# Side-chain variation in a nanobody designed against hemerythrin

The target was hemerythrin from the Bacteroidota/Chlorobiota group.

Target sequence: MSTPAPNALDVRPLPAGRKLPTALAIFEDLEAGDSFVLVDDSDPTALRTGIEAERPGGVRWVALEEGPPVWSVRVRRRLPE

Starting nanobody, numbered sequentially along the chain: EVQLVESGGGLVQPGGSLRLSCAASGFLLFTYYMSWVRQAPGKGLEWIGRIDIFDTINYNPSLESLVTISRDNSKNTLYLQMNSLRAEDTATYYCARLIHHPLITNTRGYKEVWGQGTTVTVSS

Co-folded model of the target and the binder:
Amino acid sequence: MSTPAPNALDVRPLPAGRKLPTALAIFEDLEAGDSFVLVDDSDPTALRTGIEAERPGGVRWVALEEGPPVWSVRVRRRLPE
Amino acid sequence: EVQLVESGGGLVQPGGSLRLSCAASGFLLFTYYMSWVRQAPGKGLEWIGRIDIFDTINYNPSLESLVTISRDNSKNTLYLQMNSLRAEDTATYYCARLIHHPLITNTRGYKEVWGQGTTVTVSS
Repeated sequence: MSTPAPNALDVRPLPAGRKLPTALAIFEDLEAGDSFVLVDDSDPTALRTGIEAERPGGVRWVALEEGPPVWSVRVRRRLPE
Repeated sequence: EVQLVESGGGLVQPGGSLRLSCAASGFLLFTYYMSWVRQAPGKGLEWIGRIDIFDTINYNPSLESLVTISRDNSKNTLYLQMNSLRAEDTATYYCARLIHHPLITNTRGYKEVWGQGTTVTVSS
């Protein structure tokens, strides 16, 4: 039983050191122009910095909910320039 | 390039043990749910078990007493330990990165990855 829903990655259950590699894996699997919603229990600035370092200019980052206690952001893979 | 390569299959006597390996390249195993699946000759696919990104392992209840899944993150390798093997365990064994990720509900564009399999034959 399922209805299609937006991509969402909740990293709150992950150890801190796995959050970035996991978010990157999901980001790299996106088609250009697609996005996912990242949900975190801490300010995701470090995750944003890490993804942008791997894909300079390829990421659009849009805050949806600012915490505490929960942050939600939309992470979008841009088309190549 | 994303790739999974199974190894460690072969001929084993009933009651024996065998450890299968699945080496991954092009991605980190711990960032995905990873599964073992087998296919006996002339039969359909049978799910063996999965290790998730939270290190939780779930097994097919009918196989749970016979198998152990583990992962060595430093070698980027997934393992399947099998014990007390029986003739009915003869199959091709696959590791797979399956599309059904519980944290992602829309998988459009998300690609399953399968290895080519390693064959285990349990025979006297």

All structures and binding effects described here were predicted by computation, and none was measured.

## Variant 1

The nanobody edits Phe30→Val + Arg97→His + Tyr110→Arg gave a lower predicted affinity than the starting design, which remained the template for further edits. They shrank an aromatic side chain in CDR1, removed a positive charge at the base of CDR3 and introduced another further along that loop. Neither design could be placed reliably on the target, so no contact could account for the decline.

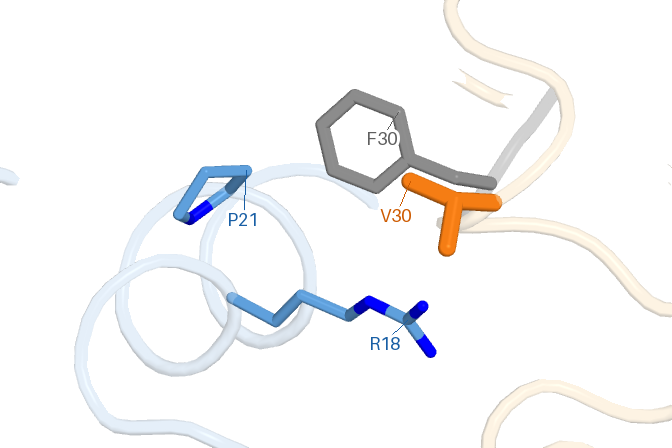
Phe30→Val near target Arg18 and Pro21, with the old side chain in gray, the new one in orange and target residues in blue. Dashes in these pictures mark polar contacts in a single prediction; a bond that most other predictions lack is treated as absent in the text.

## Variant 2

Phe30→Gln + Ile104→Ala was inferior to the template by the score. Both edits removed hydrophobic surface from the binder, with a polar amide replacing the CDR1 ring and a methyl group replacing a branched CDR3 side chain. That loss may have mattered, but the binding geometry remained uncertain.

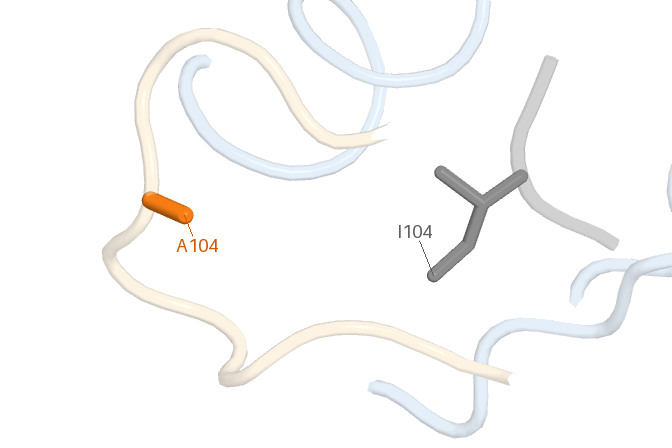
Ile104→Ala, with the old binder laid onto the new pose and no target residue near enough to draw.

## Variant 3

Phe30→Trp + Ile104→Thr + Gly109→His was predicted to diminish binding. The CDR1 ring grew larger, while CDR3 gained two polar side chains and lost a flexible glycine. With no dependable model of either complex, the cause could not be traced, and the starting design was kept.

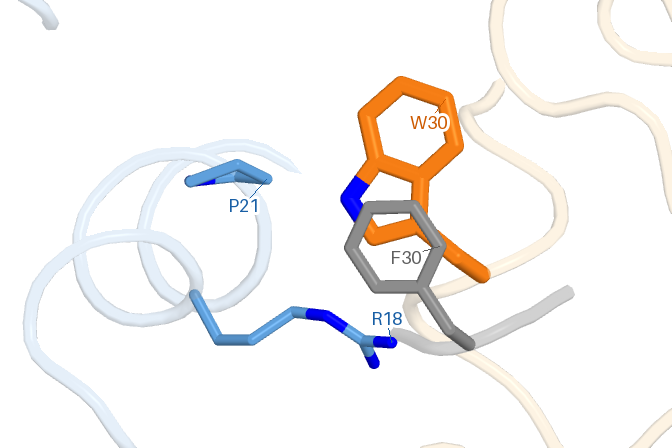
Phe30→Trp beside target Arg18 and Pro21.

## Variant 4

The single edit Thr105→Leu was predicted to boost binding, and this variant became the template. The nanobody now adopted a credible pose, in which Leu105 of CDR3 lightly brushed the target's N-terminal stretch of Pro4, Ala5, Pro6 and Asn7. A longer, nonpolar side chain plausibly suited this proline-containing segment better than threonine did. The contact was slight, however, so an effect on the shape of CDR3 was also possible.

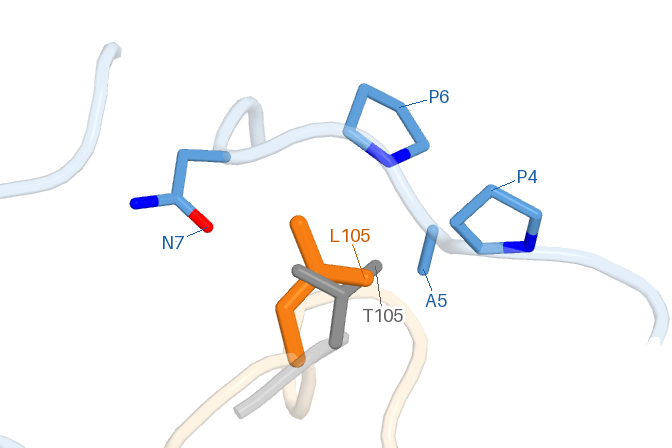
Thr105→Leu near target Pro4, Ala5, Pro6 and Asn7, with the old binder laid onto the new pose.

## Variant 5

Predicted affinity was far lower with Phe30→Ile + Phe54→Val + Leu103→Thr. In the template, Phe30 of CDR1 rested against target Arg18 and Pro21, Phe54 of CDR2 covered target Pro13 and Leu14, and Leu103 of CDR3 lay on the target strand at Ala8 and Leu9. Each loop thus received a smaller, β-branched residue at a contact point, and the variant had no reliable pose. The three effects could not be separated.

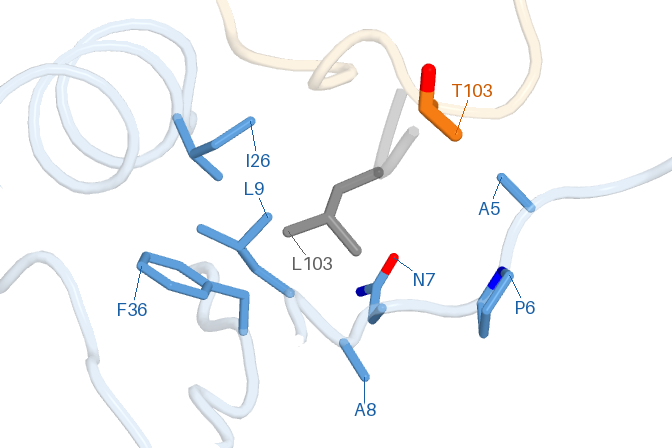
Leu103→Thr laid onto the template's pose, near target residues including Ala8, Leu9 and Ile26.

## Variant 6

Ile53→Trp + Leu103→Ile was expected to reduce affinity sharply. Ile53 in CDR2 had hydrogen-bonded through its backbone to target Arg18, while binder Leu103 had lain against target Ala8 and Leu9. No convincing complex survived the edits. Tryptophan may have been too bulky to let CDR2 approach, and isoleucine, although an isomer of leucine, branches nearer the backbone and could have crowded the target strand.

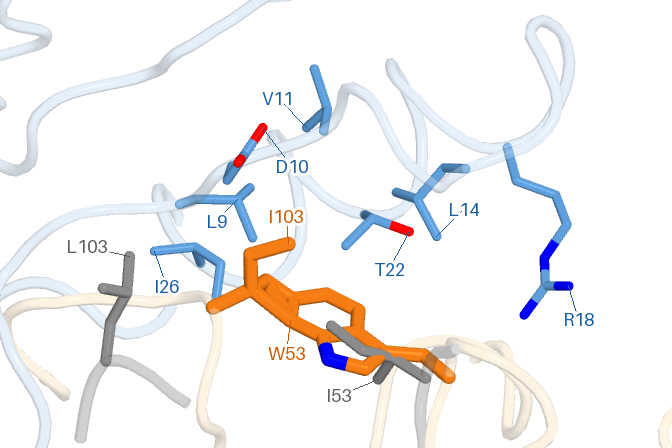
Ile53→Trp + Leu103→Ile laid onto the template's pose, near target Leu9, Leu14, Arg18 and Ile26.

## Variant 7

By the score, Phe30→Gly + Phe54→Tyr + Ile104→Leu was inferior to the template. Glycine removed the ring that had met target Arg18 and Pro21, whereas tyrosine kept the ring facing target Pro13 and Leu14 and added a hydroxyl. Binder Ile104 had made no persistent contact. Losing the Phe30 side chain seemed the likeliest cause, but the variant's placement was uncertain and no edit could be judged individually.

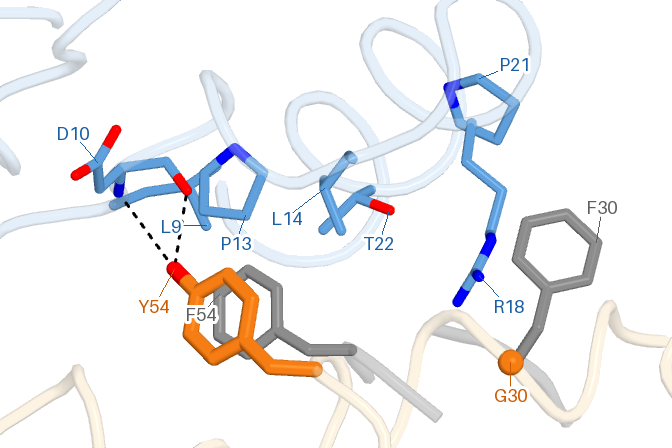
Phe30→Gly + Phe54→Tyr, with target Asp10, Pro13, Leu14, Arg18 and Pro21.

## Variant 8

Tyr32→Thr + Ile53→Tyr + Leu103→Val was predicted to diminish binding greatly. Tyr32 in CDR1 had leaned on target Ala25 and hydrogen-bonded to target Asp29, a reach that threonine probably could not match. The other edits again put a large ring at binder position 53 and a β-branched residue at 103. Any of these changes could have explained the loss of a well-defined pose.

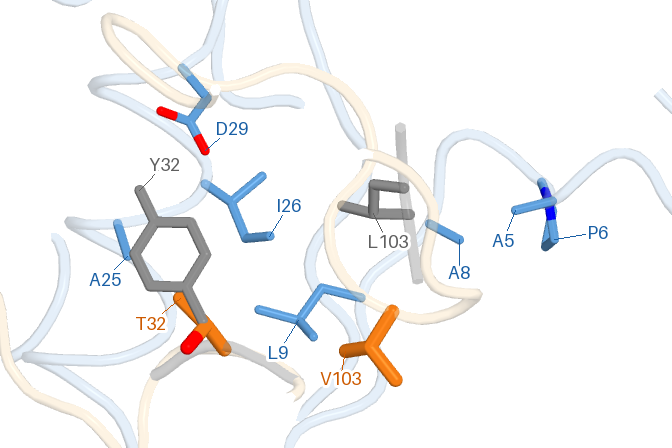
Tyr32→Thr + Leu103→Val laid onto the template's pose, near target Ala8, Leu9, Ala25 and Asp29.

## Variant 9

With Thr31→Ile + His101→Lys + Leu105→Val, predicted affinity was much lower. Thr31 of CDR1 had nestled against Pro21, Thr22 and Ala25 on a target helix, and His101 of CDR3 had met the same helix at Ala25 and Ile26. Isoleucine may have been too large, and lysine brought a charge to a nonpolar patch. Valine also shortened the leucine that had helped in variant 4. The resulting complex was too uncertain to distinguish these explanations.

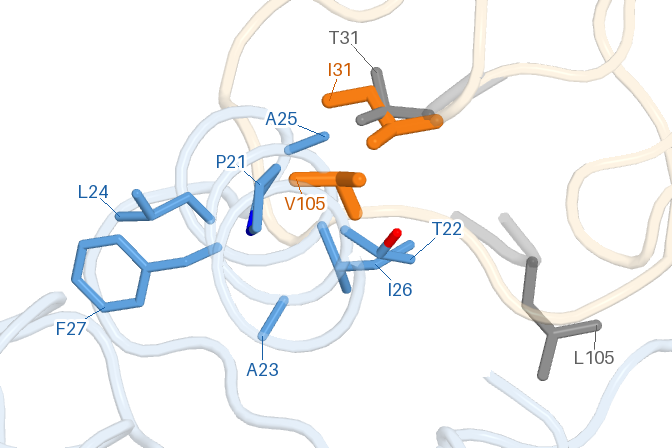
Thr31→Ile + Leu105→Val laid onto the template's pose, with the target segment from Pro21 to Phe27.

## Variant 10

Thr31→Val + Tyr32→Phe + Tyr33→Ser, all in CDR1, proved far inferior by the score. The first two edits roughly preserved shape but removed hydroxyl groups, including the one that had bonded to target Asp29. Binder Tyr33 had no lasting contact with the target, although its ring may have supported the neighboring loops. The variant could not be placed with confidence, suggesting that polar groups or internal packing in this segment mattered.

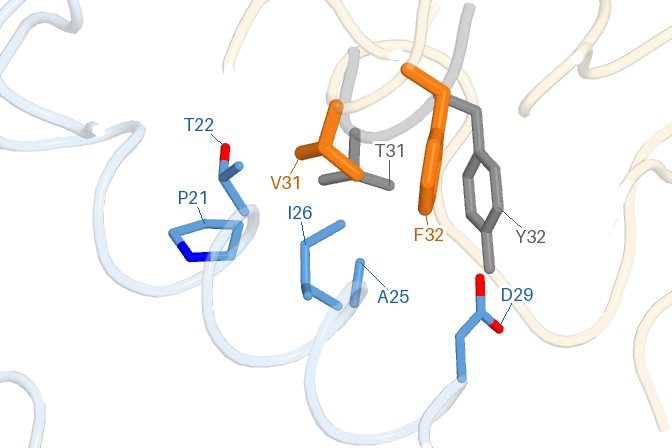
Thr31→Val + Tyr32→Phe beside target Pro21, Thr22, Ala25, Ile26 and Asp29.

## Variant 11

On its own, Phe30→Trp was expected to reduce affinity substantially. Phenylalanine had fitted against target Arg18 and Pro21, whereas tryptophan left the nanobody without a trustworthy pose. Because the edit was isolated, aromatic character was evidently not enough at this position. The site appeared to favor the size and shape of a phenyl ring, consistent with the declines in variants carrying smaller replacements.

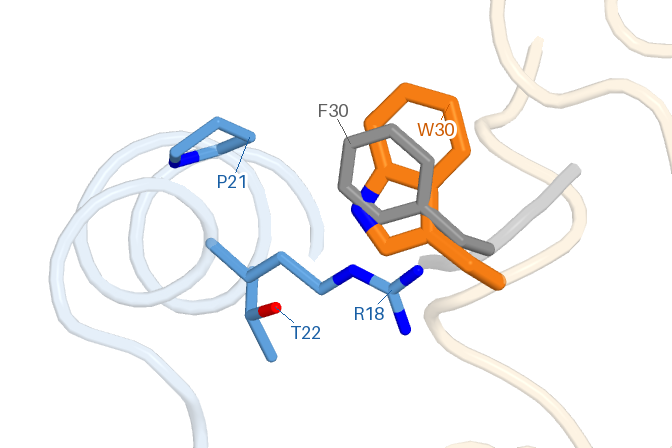
Phe30→Trp with target Arg18, Pro21 and Thr22.

## Variant 12

Phe54→Tyr + Thr107→Ala gave a far higher predicted affinity, and both edits joined Leu105 in the template. Tyr54 preserved the ring contact with target Pro13 and Leu14 and added a hydrogen bond to the backbone of target Asp10. In CDR3, Ala107 gave up the contact that threonine had made with target Asp29.

Elsewhere, binder Leu103 gained a main-chain hydrogen bond with target Asn7 but stopped packing against target Ala8, and binder His101 lost its packing against target Ala25. The tyrosine hydroxyl was an attractive explanation, since it added a polar anchor without sacrificing the ring, although Ala107 may also have contributed. In variant 7, the accompanying edits had probably masked any benefit of the same tyrosine.

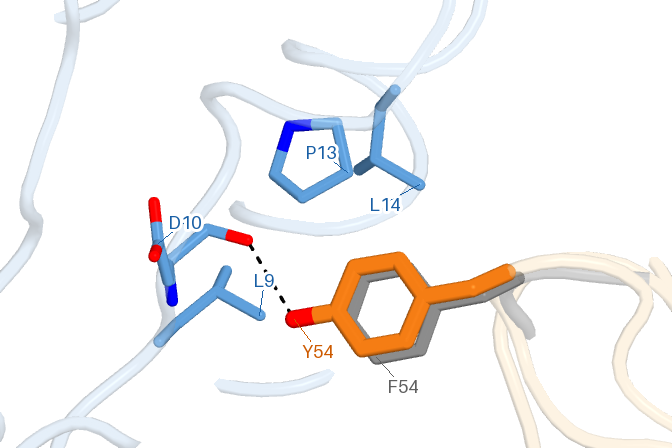
Phe54→Tyr beside target Leu9, Asp10, Pro13 and Leu14.

## Variant 13

Thr31→Val + Tyr54→Phe was predicted to diminish binding severely. The reversion removed the hydroxyl that had reached the backbone of target Asp10, while valine replaced a hydroxyl with a methyl group beside target Pro21, Thr22 and Ala25. No reliable pose remained. Nearly preserving side-chain shape was therefore insufficient, though the penalty could not be divided between the two edits.

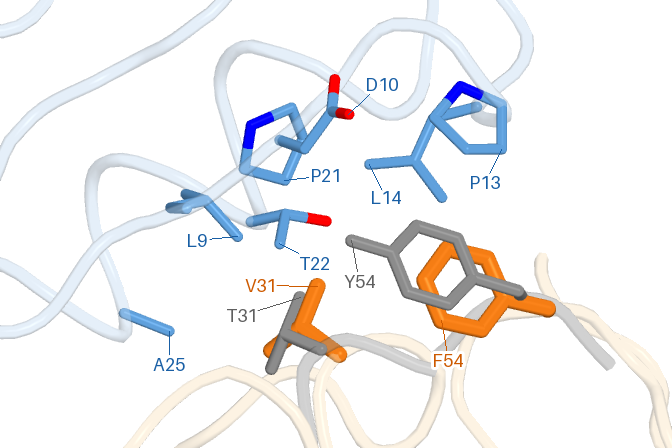
Thr31→Val + Tyr54→Phe, with target Asp10, Pro13, Leu14, Pro21, Thr22 and Ala25.

## Variant 14

Thr31→Ala + Leu103→Gly left predicted affinity essentially unchanged, and the template was retained. Ala31 only grazed the target helix where threonine had sat closely. Gly103 kept the main-chain hydrogen bond with target Ala8, but lost leucine's bond with target Asn7 and its contact with target Pro4. Binder Tyr32 also stopped packing against target Asp29.

Unless the edits offset each other, neither original side chain was essential. The earlier replacements at these positions may instead have suffered from nonpolar bulk at 31, branching at 103 or their companion edits.

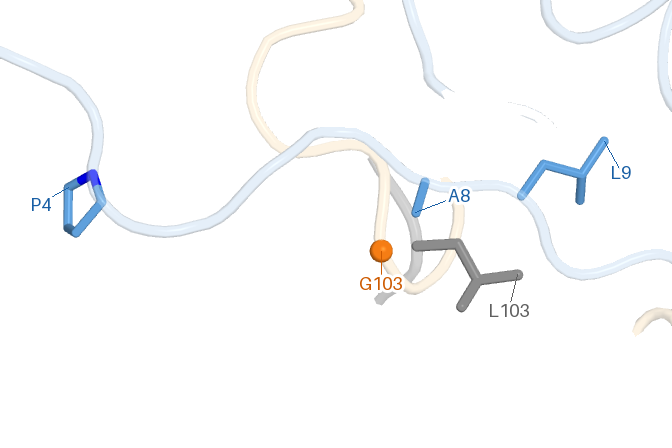
Leu103→Gly near target Pro4, Ala8 and Leu9.

## Variant 15

The variant carrying Ile53→Trp + Ile104→Tyr + Gly109→Lys was markedly inferior by the score. In this template, binder Ile53 made glancing contact with target Leu9, Leu14, Arg18 and Thr22. Binder Ile104 now lay against target Asn7 and Ile26, and the backbone of binder Gly109 hydrogen-bonded to target Glu31. The two large rings may have overfilled their sites. Lysine could in principle have paired with the glutamate, but there was no dependable pose to support this.

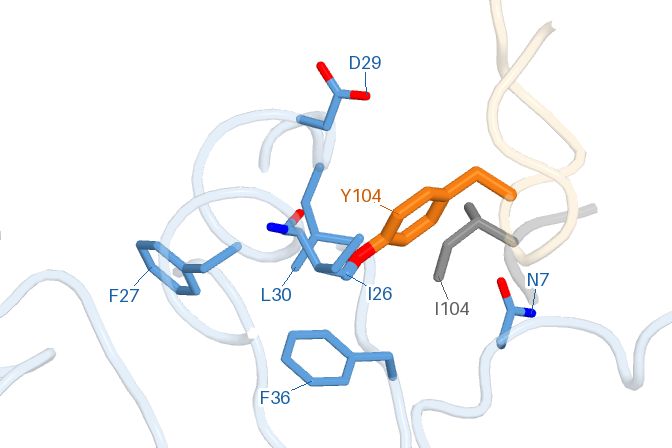
Ile104→Tyr among target residues including Asn7, Ile26, Leu30 and Phe36.

## Variant 16

Tyr33→Glu + Pro102→Gly + Gly109→His was expected to enhance affinity, and all three edits were carried forward. His109 rested against target Glu31, replacing glycine's backbone hydrogen bond with a contact that could suit a polar imidazole ring. Binder positions 33 in CDR1 and 102 in CDR3 had no sustained target contact before or after, so any effect was presumably indirect, perhaps through loop flexibility.

Packing was lost between binder Tyr32 and target Ala25, and between binder Tyr110 and target Asp29. The contacts thus explained the gain only partly, and His109, also present in variant 3, could not be credited alone.

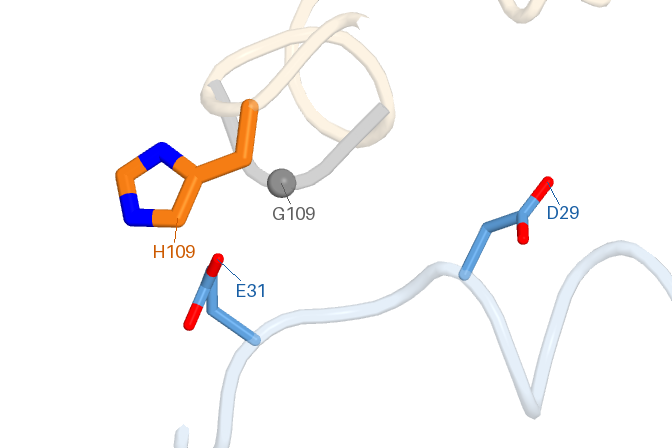
Gly109→His beside target Asp29 and Glu31.

## Variant 17

Predicted affinity was lower after the single edit Tyr54→Phe, so tyrosine was kept. Phenylalanine still covered target Pro13 and Leu14 but could not hydrogen-bond to the backbone of target Asp10. Renewed contact between binder Tyr32 and target Ala25 did not compensate. This comparison isolated the hydroxyl group and supported the inference that it had contributed to the gain in variant 12.

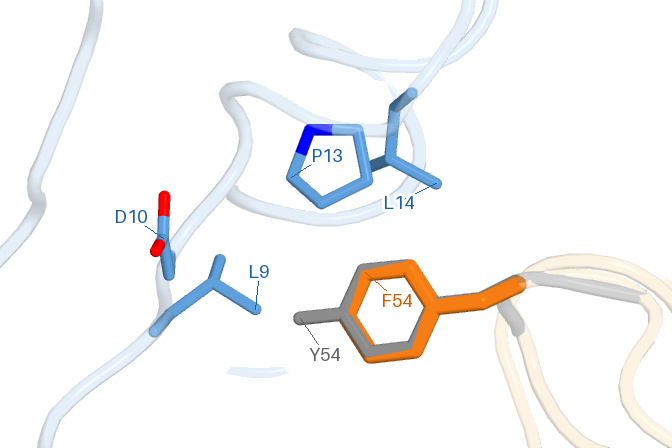
Tyr54→Phe with target Leu9, Asp10, Pro13 and Leu14.

## What the predictions favored

The best design was variant 16, which differed from the start by Tyr33→Glu + Phe54→Tyr + Pro102→Gly + Thr105→Leu + Thr107→Ala + Gly109→His. Its predicted affinity was far higher than that of the starting design, and its interface was modelled with moderate confidence.

Final sequence: EVQLVESGGGLVQPGGSLRLSCAASGFLLFTYEMSWVRQAPGKGLEWIGRIDIYDTINYNPSLESLVTISRDNSKNTLYLQMNSLRAEDTATYYCARLIHHGLILNARHYKEVWGQGTTVTVSS

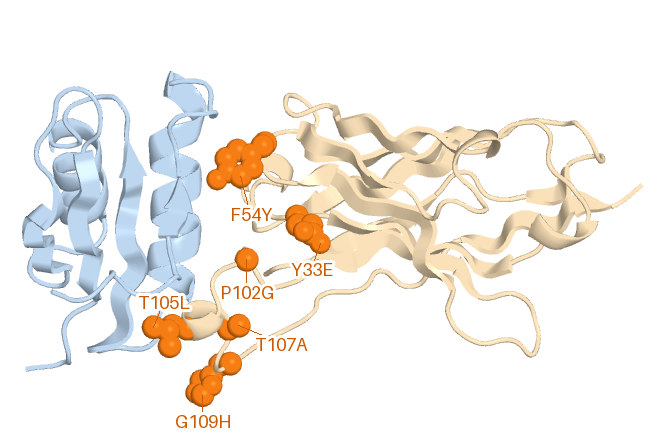
The whole final complex, with the target in pale blue, the binder in pale orange and side chains that differ from the start as orange spheres.

The clearest preferences came from single edits. The predictions favored phenylalanine at binder position 30, against target Arg18 and Pro21, and leucine at 105, beside target Asn7. At binder position 54 they favored tyrosine, whose ring covered target Pro13 and Leu14 while its hydroxyl reached the backbone of target Asp10.

Along the target helix, the favored binder offered a small residue at 31, threonine or alanine, and hydrogen bonds from its Tyr32 and His101 to target Asp29. His101 also lay against target Ala25 and Ile26, and binder His109 met target Glu31. Binder Leu103 contacted target Asn7, Ala8 and Ile26, although glycine had been tolerated there. Target Arg18 formed a salt bridge with binder Asp55 but lay close to the like charge of framework Arg71; neither of these binder positions was varied.

The predictions disfavored tryptophan at binder position 30 and loss of the hydroxyl at 54. With less certainty, because the edits came in combination, they also argued against smaller residues at 30, valine or isoleucine at 31, replacement of Tyr32, large aromatic rings at 53 and β-branched side chains at 103.